# A minibinder for bacterial inosine-5'-monophosphate dehydrogenase

The starting design is an 85-residue minibinder that lays its second strand against bacterial inosine-5'-monophosphate dehydrogenase, an enzyme of guanine nucleotide synthesis. Every structure and effect on binding here is a computed estimate, not a measurement.

Target: MMVSDILAKKGSEVATIDSSKKVSNAIRLLHDKHIGALIVTDNEQNIAGIITERDILHMYAEKSSAAENMYVKDIMTPSDKLIVGDENNDLEYVMTVMSENRIRHLPIIRERGKIAGIISIGDVIKALLKNAEHERKMLSDYIEGKYPA

Starting design: GPDARRTVELYAGRPRSEAEADRIRRRIKAALRAVLGDLSRAQIFPKNGYLLVVVSDATEAEVERLLAEFAARGVPARVKPSSDR

Predicted structure:
């Protein structure tokens, strides 16, 4: 099972926010879209970074009331430190990357640095659970076919 | 031709620590400035244990100069094969 399989199922729309927007704008988008991460873009629509609910939580824990005046670019993970994946990565590799780097969201880029999507730890878990249920069903059907009625 | 422009991807460095990654990123940025003038046409992403460098609107001459600058700065690099046909 590959990243491309998950992206095909969840769709190609990627939630983004401009790096010059305020954190309050990011909070609204995360809330309204029921998602944990936004791709941050610059003026030329290049990937500038990622901003997550965890980033915002850490910011408020460290800066309290000063946080309301901060910009997305001030707290985001910048693109040159943004670990990314590939559509051809398998889910075992994605799990390893997420675990080793303690990240819950992996942006996926295709050729020429274009954003293809974001894979969350929840997306991975959902895909693995569906695969395990499918394998269980196949094993159950095999066992039933091996035992005469 | 040699004057054609395209987006090019380079695999650069294989940092083994955050401190090494920071040093390699600085060297990559210096090489990009030396060849391209600024960073507006370039992005860097950590990917699969290396730093992926994406350069927009690059000529083959610019790519060769970048590889030479990376080598001069001690950053092993190679062009990612293209499927642009």

The binder's Ile44 and Pro46 form backbone hydrogen bonds with target Asp80 and Val84, and Phe45 lies between them on a largely hydrophobic patch. Arg25 and Lys29 reach target Asp80 from the first helix, while Thr7 and Val54 rest against target Arg112. Swaps are always in the binder, and each variant is built on and compared with the running best.

## The first helix and second strand

What comes of swapping arginine 25 to glutamate and phenylalanine 45 to leucine? Arg25 hydrogen-bonds to the backbone of target Asp80 and lies near the like-charged target Lys81. Phe45 contacts target Ile47, Ser79, Val84 and Ile109.

Prediction: The variant underperforms in silico, with no reliable placement on the target. Glutamate cannot donate arginine's hydrogen bond, and leucine may cover the patch less fully.

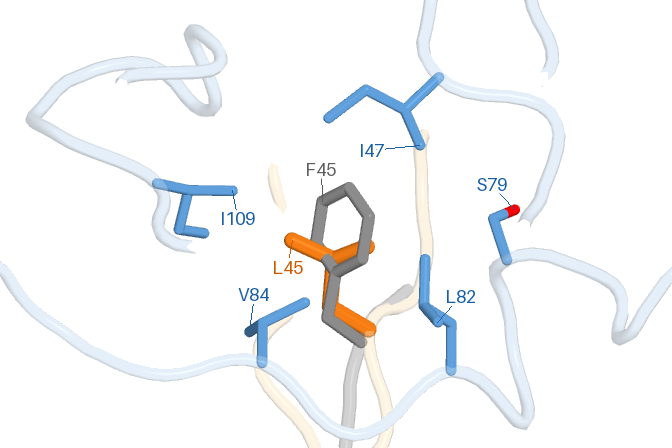
Phenylalanine 45 to leucine, overlaid on the earlier pose near target Ile47, Val84 and Ile109, with the old side chain gray, the new one orange and target residues blue. Each close-up shows one of several predicted models, with close polar atoms joined by dashes; the discussion ignores those that don't recur across predictions.

What about arginine 25 to isoleucine, again with phenylalanine 45 to leucine? The same contacts are at stake.

Prediction: This pair also underperforms in silico, and its pose is uncertain. Both variants remove arginine and the aromatic ring, so either loss could be responsible.

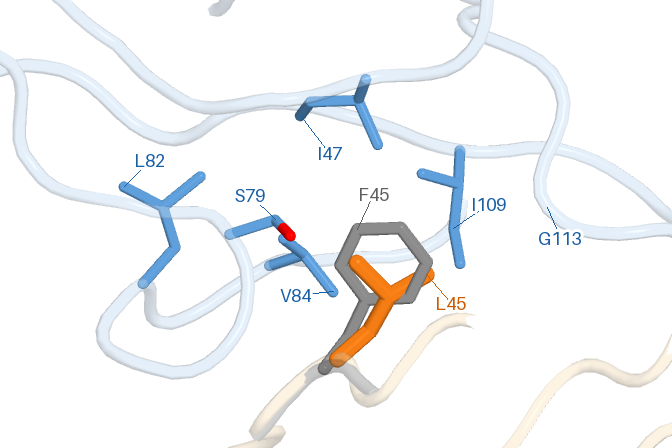
Phenylalanine 45 to leucine among target Ile47, Leu82, Val84 and Ile109.

How do lysine 29 to arginine and phenylalanine 45 to glutamine fare? Lys29 forms a salt bridge with target Asp80, and Phe45 covers the patch.

Prediction: The variant underperforms in silico and finds no settled position. Arginine keeps the charge, so polar glutamine on a greasy surface is the likelier cause, though neither swap is isolated.

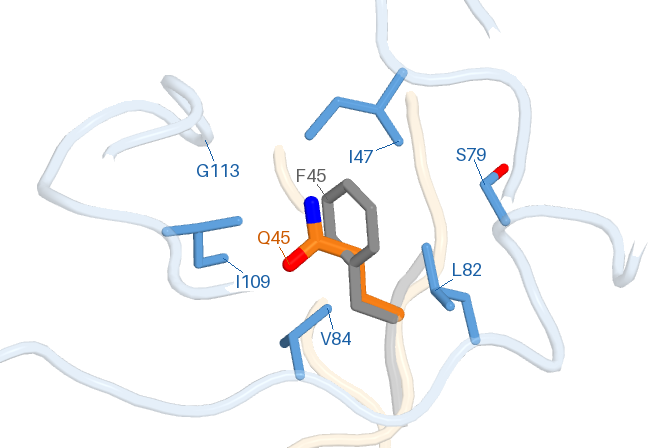
Phenylalanine 45 to glutamine, overlaid on the earlier pose near target Ile47, Val84 and Ile109.

What happens with glutamate 18 to lysine and lysine 29 to tyrosine? Glu18 grazes target Lys81, and Lys29 pairs with target Asp80.

Prediction: Together they underperform in silico, leaving the docking unclear. Losing the salt bridge and adding positive charge near target Lys81 may both matter.

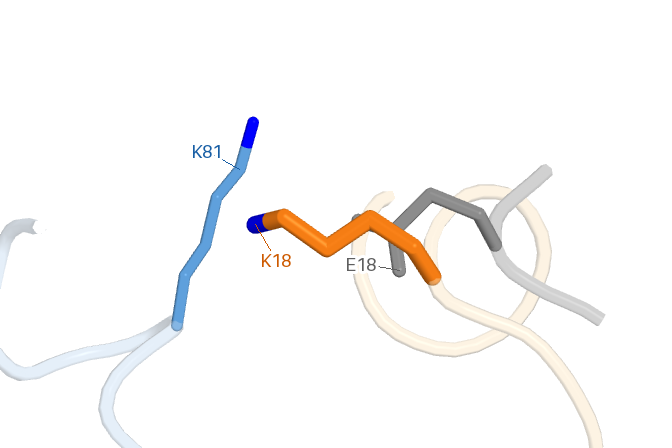
Glutamate 18 to lysine, overlaid on the earlier pose beside target Lys81.

## The third strand and neighbouring contacts

What does valine 54 to isoleucine do? Val54 rests on target Arg112 and Gly113.

Prediction: It outperforms the starting design in silico by a wide margin and becomes the running best. Ile54 contacts only target Arg112, whose backbone gains a hydrogen bond from the binder's Glu9. One extra carbon may seat this loop better.

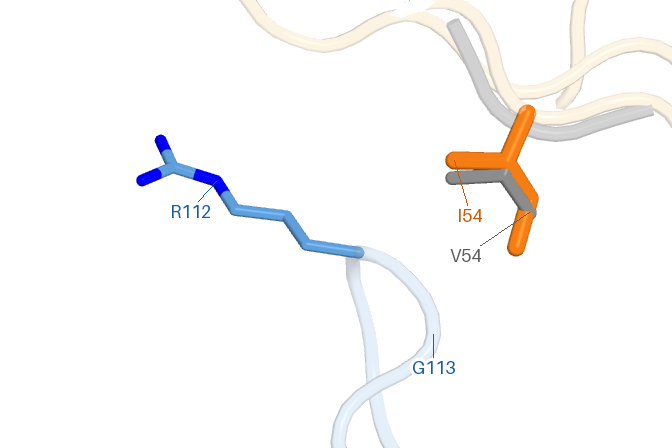
Valine 54 to isoleucine beside target Arg112 and Gly113.

What follows from lysine 29 to methionine with proline 46 to tyrosine? Lys29 supplies the salt bridge, while Pro46 lies along target Asp80 through Ile83 and bonds to the backbone of target Val84.

Prediction: The variant underperforms in silico. Tyr46 adds a backbone hydrogen bond to target Leu82, but Met29 makes no lasting contact, and Phe45 trades target Ile47 for Leu82. The lost salt bridge may outweigh the new bond.

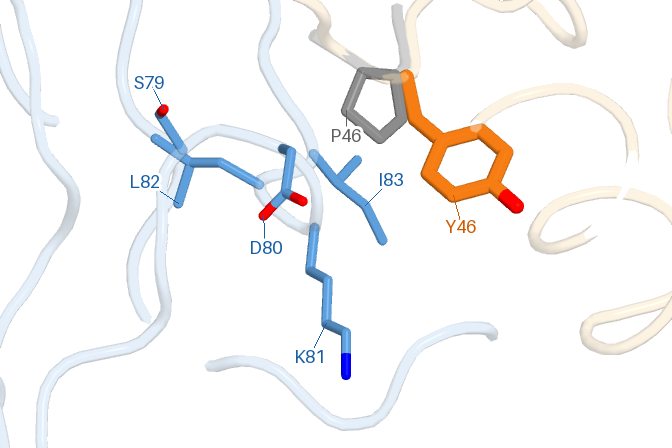
Proline 46 to tyrosine along target Ser79 through Ile83.

How about isoleucine 54 to tyrosine and serine 83 to histidine? Ile54 leans on target Arg112, and Ser83 hydrogen-bonds to target Glu111.

Prediction: In silico, the pair underperforms badly, with no dependable pose. Either ring might crowd this loop.

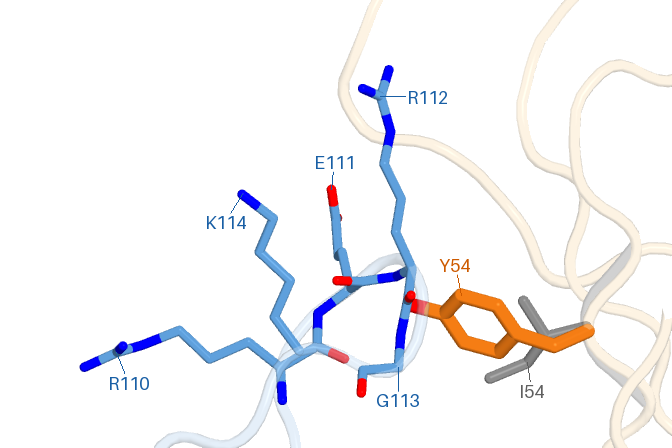
Isoleucine 54 to tyrosine, overlaid on the earlier pose near target Glu111, Arg112 and Gly113.

What results from lysine 29 to aspartate and isoleucine 44 to serine? Both original residues engage target Asp80, Lys29 by charge and Ile44 by packing and a backbone bond.

Prediction: The variant underperforms heavily in silico and cannot be placed reliably. Aspartate probably repels target Asp80, while serine offers less packing surface.

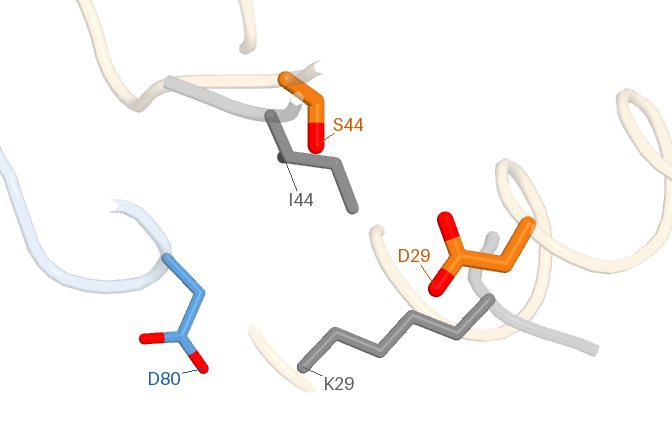
Isoleucine 44 to serine and lysine 29 to aspartate around target Asp80.

## The edges of the interface

What is the effect of asparagine 48 to leucine? In the running best, Asn48 hydrogen-bonds to target Asn89 and Tyr93.

Prediction: This swap greatly underperforms in silico, and the pose becomes uncertain. Leucine is similar in size but has no side-chain hydrogen bonding, which likely explains the drop.

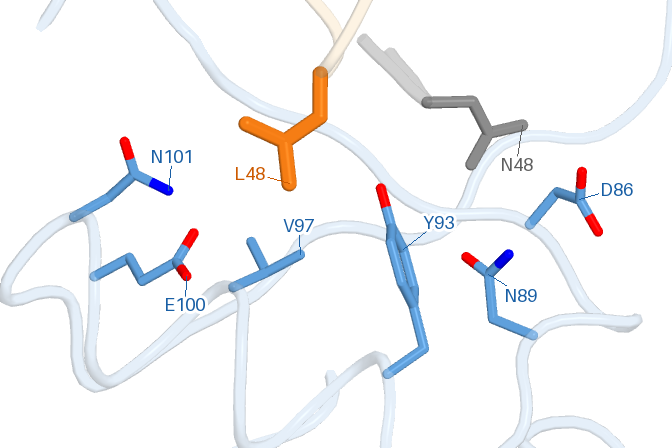
Asparagine 48 to leucine, overlaid on the earlier pose near target Asp86, Asn89 and Tyr93.

And leucine 52 to valine? Leu52 only brushes target Ile109.

Prediction: The variant underperforms sharply in silico, with no clear docking. So slight a contact does not explain that; leucine may support the binder's own packing.

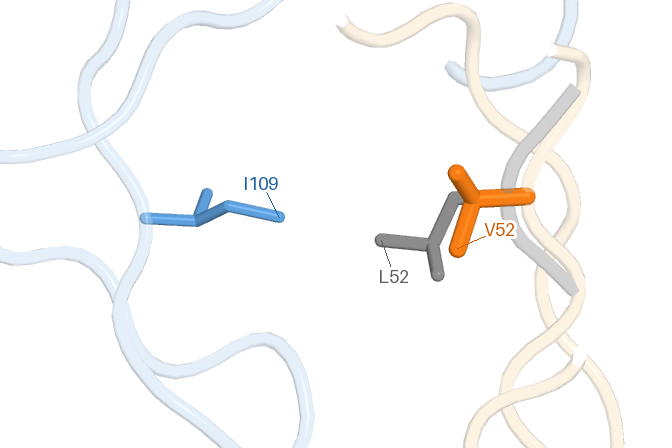
Leucine 52 to valine, overlaid on the earlier pose beside target Ile109.

What does glutamine 43 to glycine change? Gln43 bonds to the backbone of target Ile47 in the starting design, but only skims target Asn46 and Ile47 in the running best.

Prediction: It underperforms by a large margin in silico and loses a definite pose. Those light contacts hardly account for it, though glycine could loosen the strand.

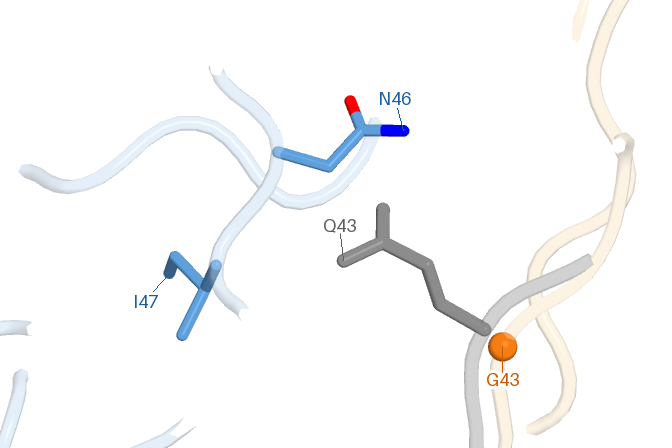
Glutamine 43 to glycine, overlaid on the earlier pose near target Asn46 and Ile47.

How do arginine 25 to leucine and glutamine 43 to glutamate compare? Arg25 contacts target Asp80 and Lys81, while Gln43 sits lightly by target Asn46 and Ile47.

Prediction: They underperform severely in silico, without a trustworthy placement. Both swaps remove side-chain hydrogen-bond donors, and either could matter.

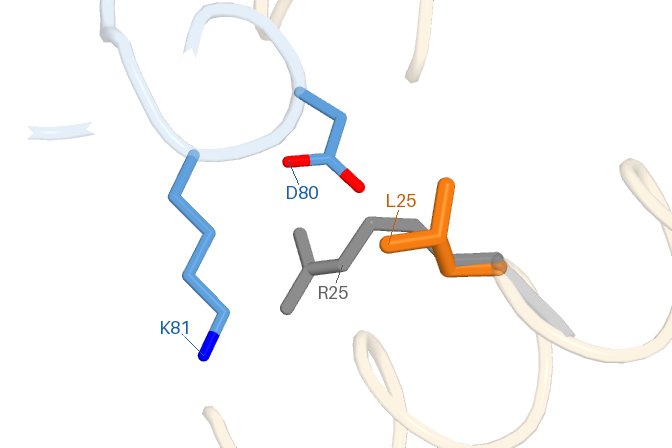
Arginine 25 to leucine, overlaid on the earlier pose near target Asp80 and Lys81.

What about glutamine 43 to methionine? The same light contacts are involved.

Prediction: Here too the variant greatly underperforms in silico, and its position is unresolved. Methionine keeps roughly the same length, so the amide, absent from all three replacements, may be what counts.

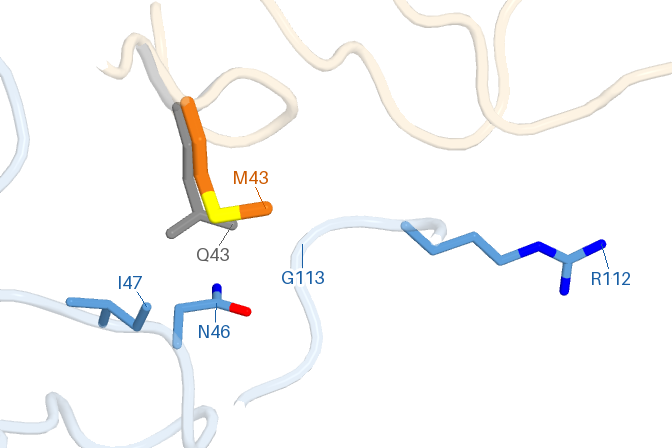
Glutamine 43 to methionine near target Asn46, Ile47, Arg112 and Gly113.

## The central contacts and the adjoining loop

What comes of isoleucine 44 to leucine with phenylalanine 45 to tryptophan? Ile44 lies against target Asp80, and Phe45 occupies the hydrophobic patch.

Prediction: The pair underperforms markedly in silico, with no convincing pose. Tryptophan may be too bulky, or leucine less suited to the strand.

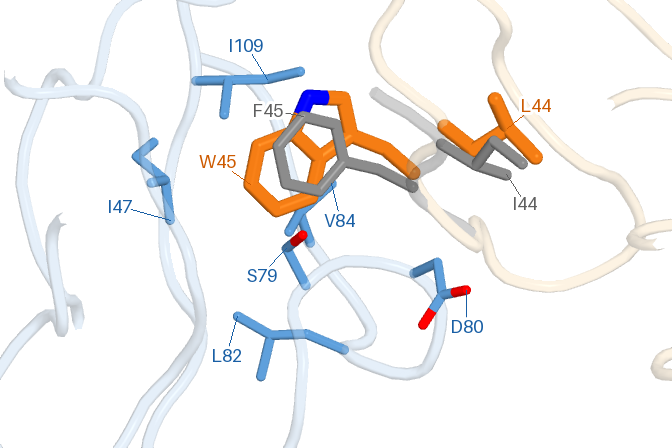
Phenylalanine 45 to tryptophan and isoleucine 44 to leucine near target Ile47, Asp80, Val84 and Ile109.

How does lysine 29 to tyrosine fare alone? Lys29 makes the salt bridge to target Asp80.

Prediction: It underperforms in silico. Tyr29 touches and hydrogen-bonds to target Asp80, but a neutral partner appears to be a poorer match than a charged one.

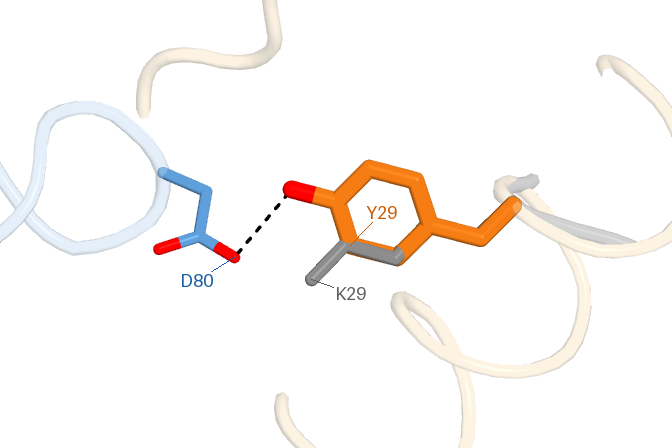
Lysine 29 to tyrosine beside target Asp80.

What happens with proline 46 to arginine and lysine 47 to leucine? Pro46 follows target Asp80 through Val84, while Lys47 contacts target Val84 and forms a salt bridge with target Asp86.

Prediction: The variant far outperforms the running best in silico and replaces it. Arg46 makes backbone bonds to both target Leu82 and Val84, and Leu47 covers target Val84, Gly85 and Asp86. Phe45 adds target Leu82, while Asn48 loses its bond to target Tyr93.

Replacing proline frees a backbone NH, which probably extends the strand pairing. Tyr46 makes the same bonds in a variant that underperforms, but that one lacks Lys29. Neither of the present swaps can take sole credit.

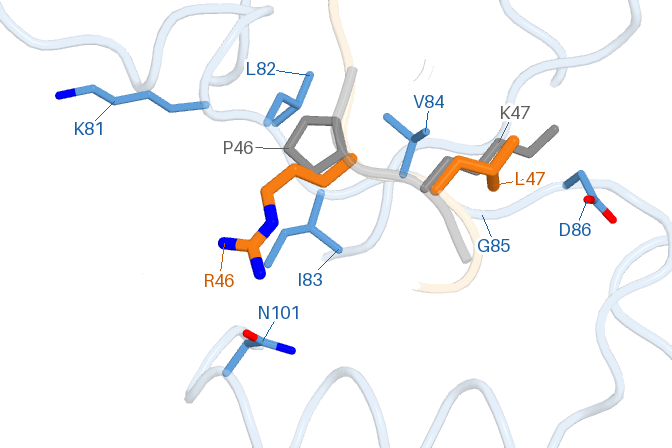
Proline 46 to arginine and lysine 47 to leucine along target Lys81 through Asp86.

What does leucine 51 to phenylalanine do? Leu51, on the third strand, has no consistent target contact.

Prediction: This variant outperforms the running best in silico and is carried forward. Phe51 just reaches target Asp80, and a like-charge approach between binder Asp84 and target Glu111 disappears. These small changes do not clearly explain the gain.

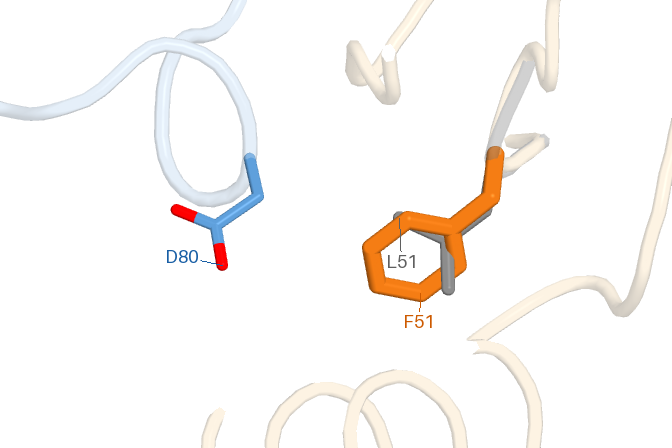
Leucine 51 to phenylalanine near target Asp80.

How does asparagine 48 to leucine behave in this setting? Asn48 now hydrogen-bonds to target Asp86 and Asn89.

Prediction: The swap again underperforms heavily in silico. Leu48 settles against target Tyr93 and Val97, but Leu47 loses target Gly85, and Ser83 loses its backbone bond to target Glu111. Hydrophobic contact seems a poor exchange for the amide's bonds.

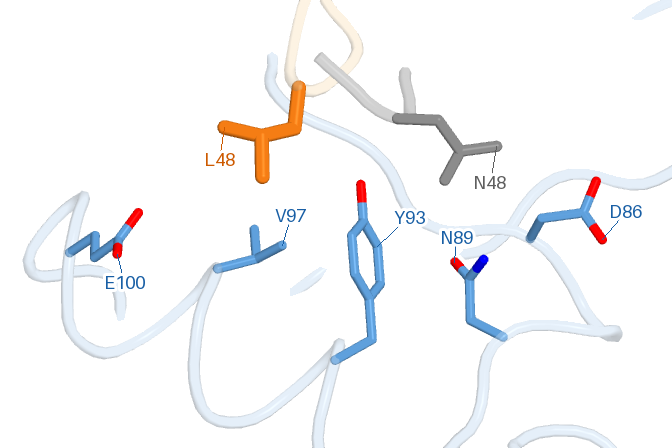
Asparagine 48 to leucine among target Asp86, Asn89, Tyr93 and Val97.

## The complete interface

The best design overall carries valine 54 to isoleucine, proline 46 to arginine, lysine 47 to leucine and leucine 51 to phenylalanine. It far outperforms the starting design in silico, with a confidently predicted interface.

Final design: GPDARRTVELYAGRPRSEAEADRIRRRIKAALRAVLGDLSRAQIFRLNGYFLVIVSDATEAEVERLLAEFAARGVPARVKPSSDR

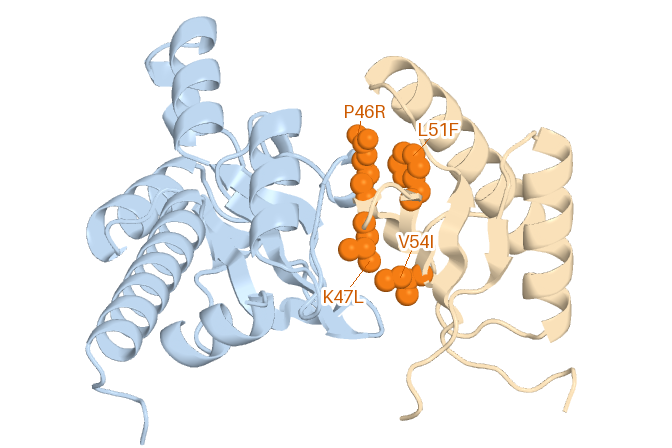
The whole final complex, with the target pale blue, the binder pale orange and side chains that differ from the start as orange spheres.

The predictions favor a binder strand paired with the backbone of target Asp80, Leu82 and Val84. Along it, they favor Ile44, Phe45 on the hydrophobic patch, and Arg46 together with Leu47, supplying a free backbone NH and nonpolar cover for target Val84. Amides suit both ends, with Gln43 by target Ile47 and Asn48 by target Asp86 and Asn89.

Around this strand, they favor positively charged Arg25 and Lys29 at target Asp80, Ile54 against target Arg112, and the bulky hydrophobic Phe51 and Leu52. Glu9 and Ser83 add hydrogen bonds to target Arg112 and Glu111.

They argue against removing the charge at binder position 29, replacing either amide, or shortening Leu52. Replacing Arg25, Ile44 or Phe45, or putting rings at binder positions 54 and 83, also looks unfavorable, though that evidence comes only from paired swaps.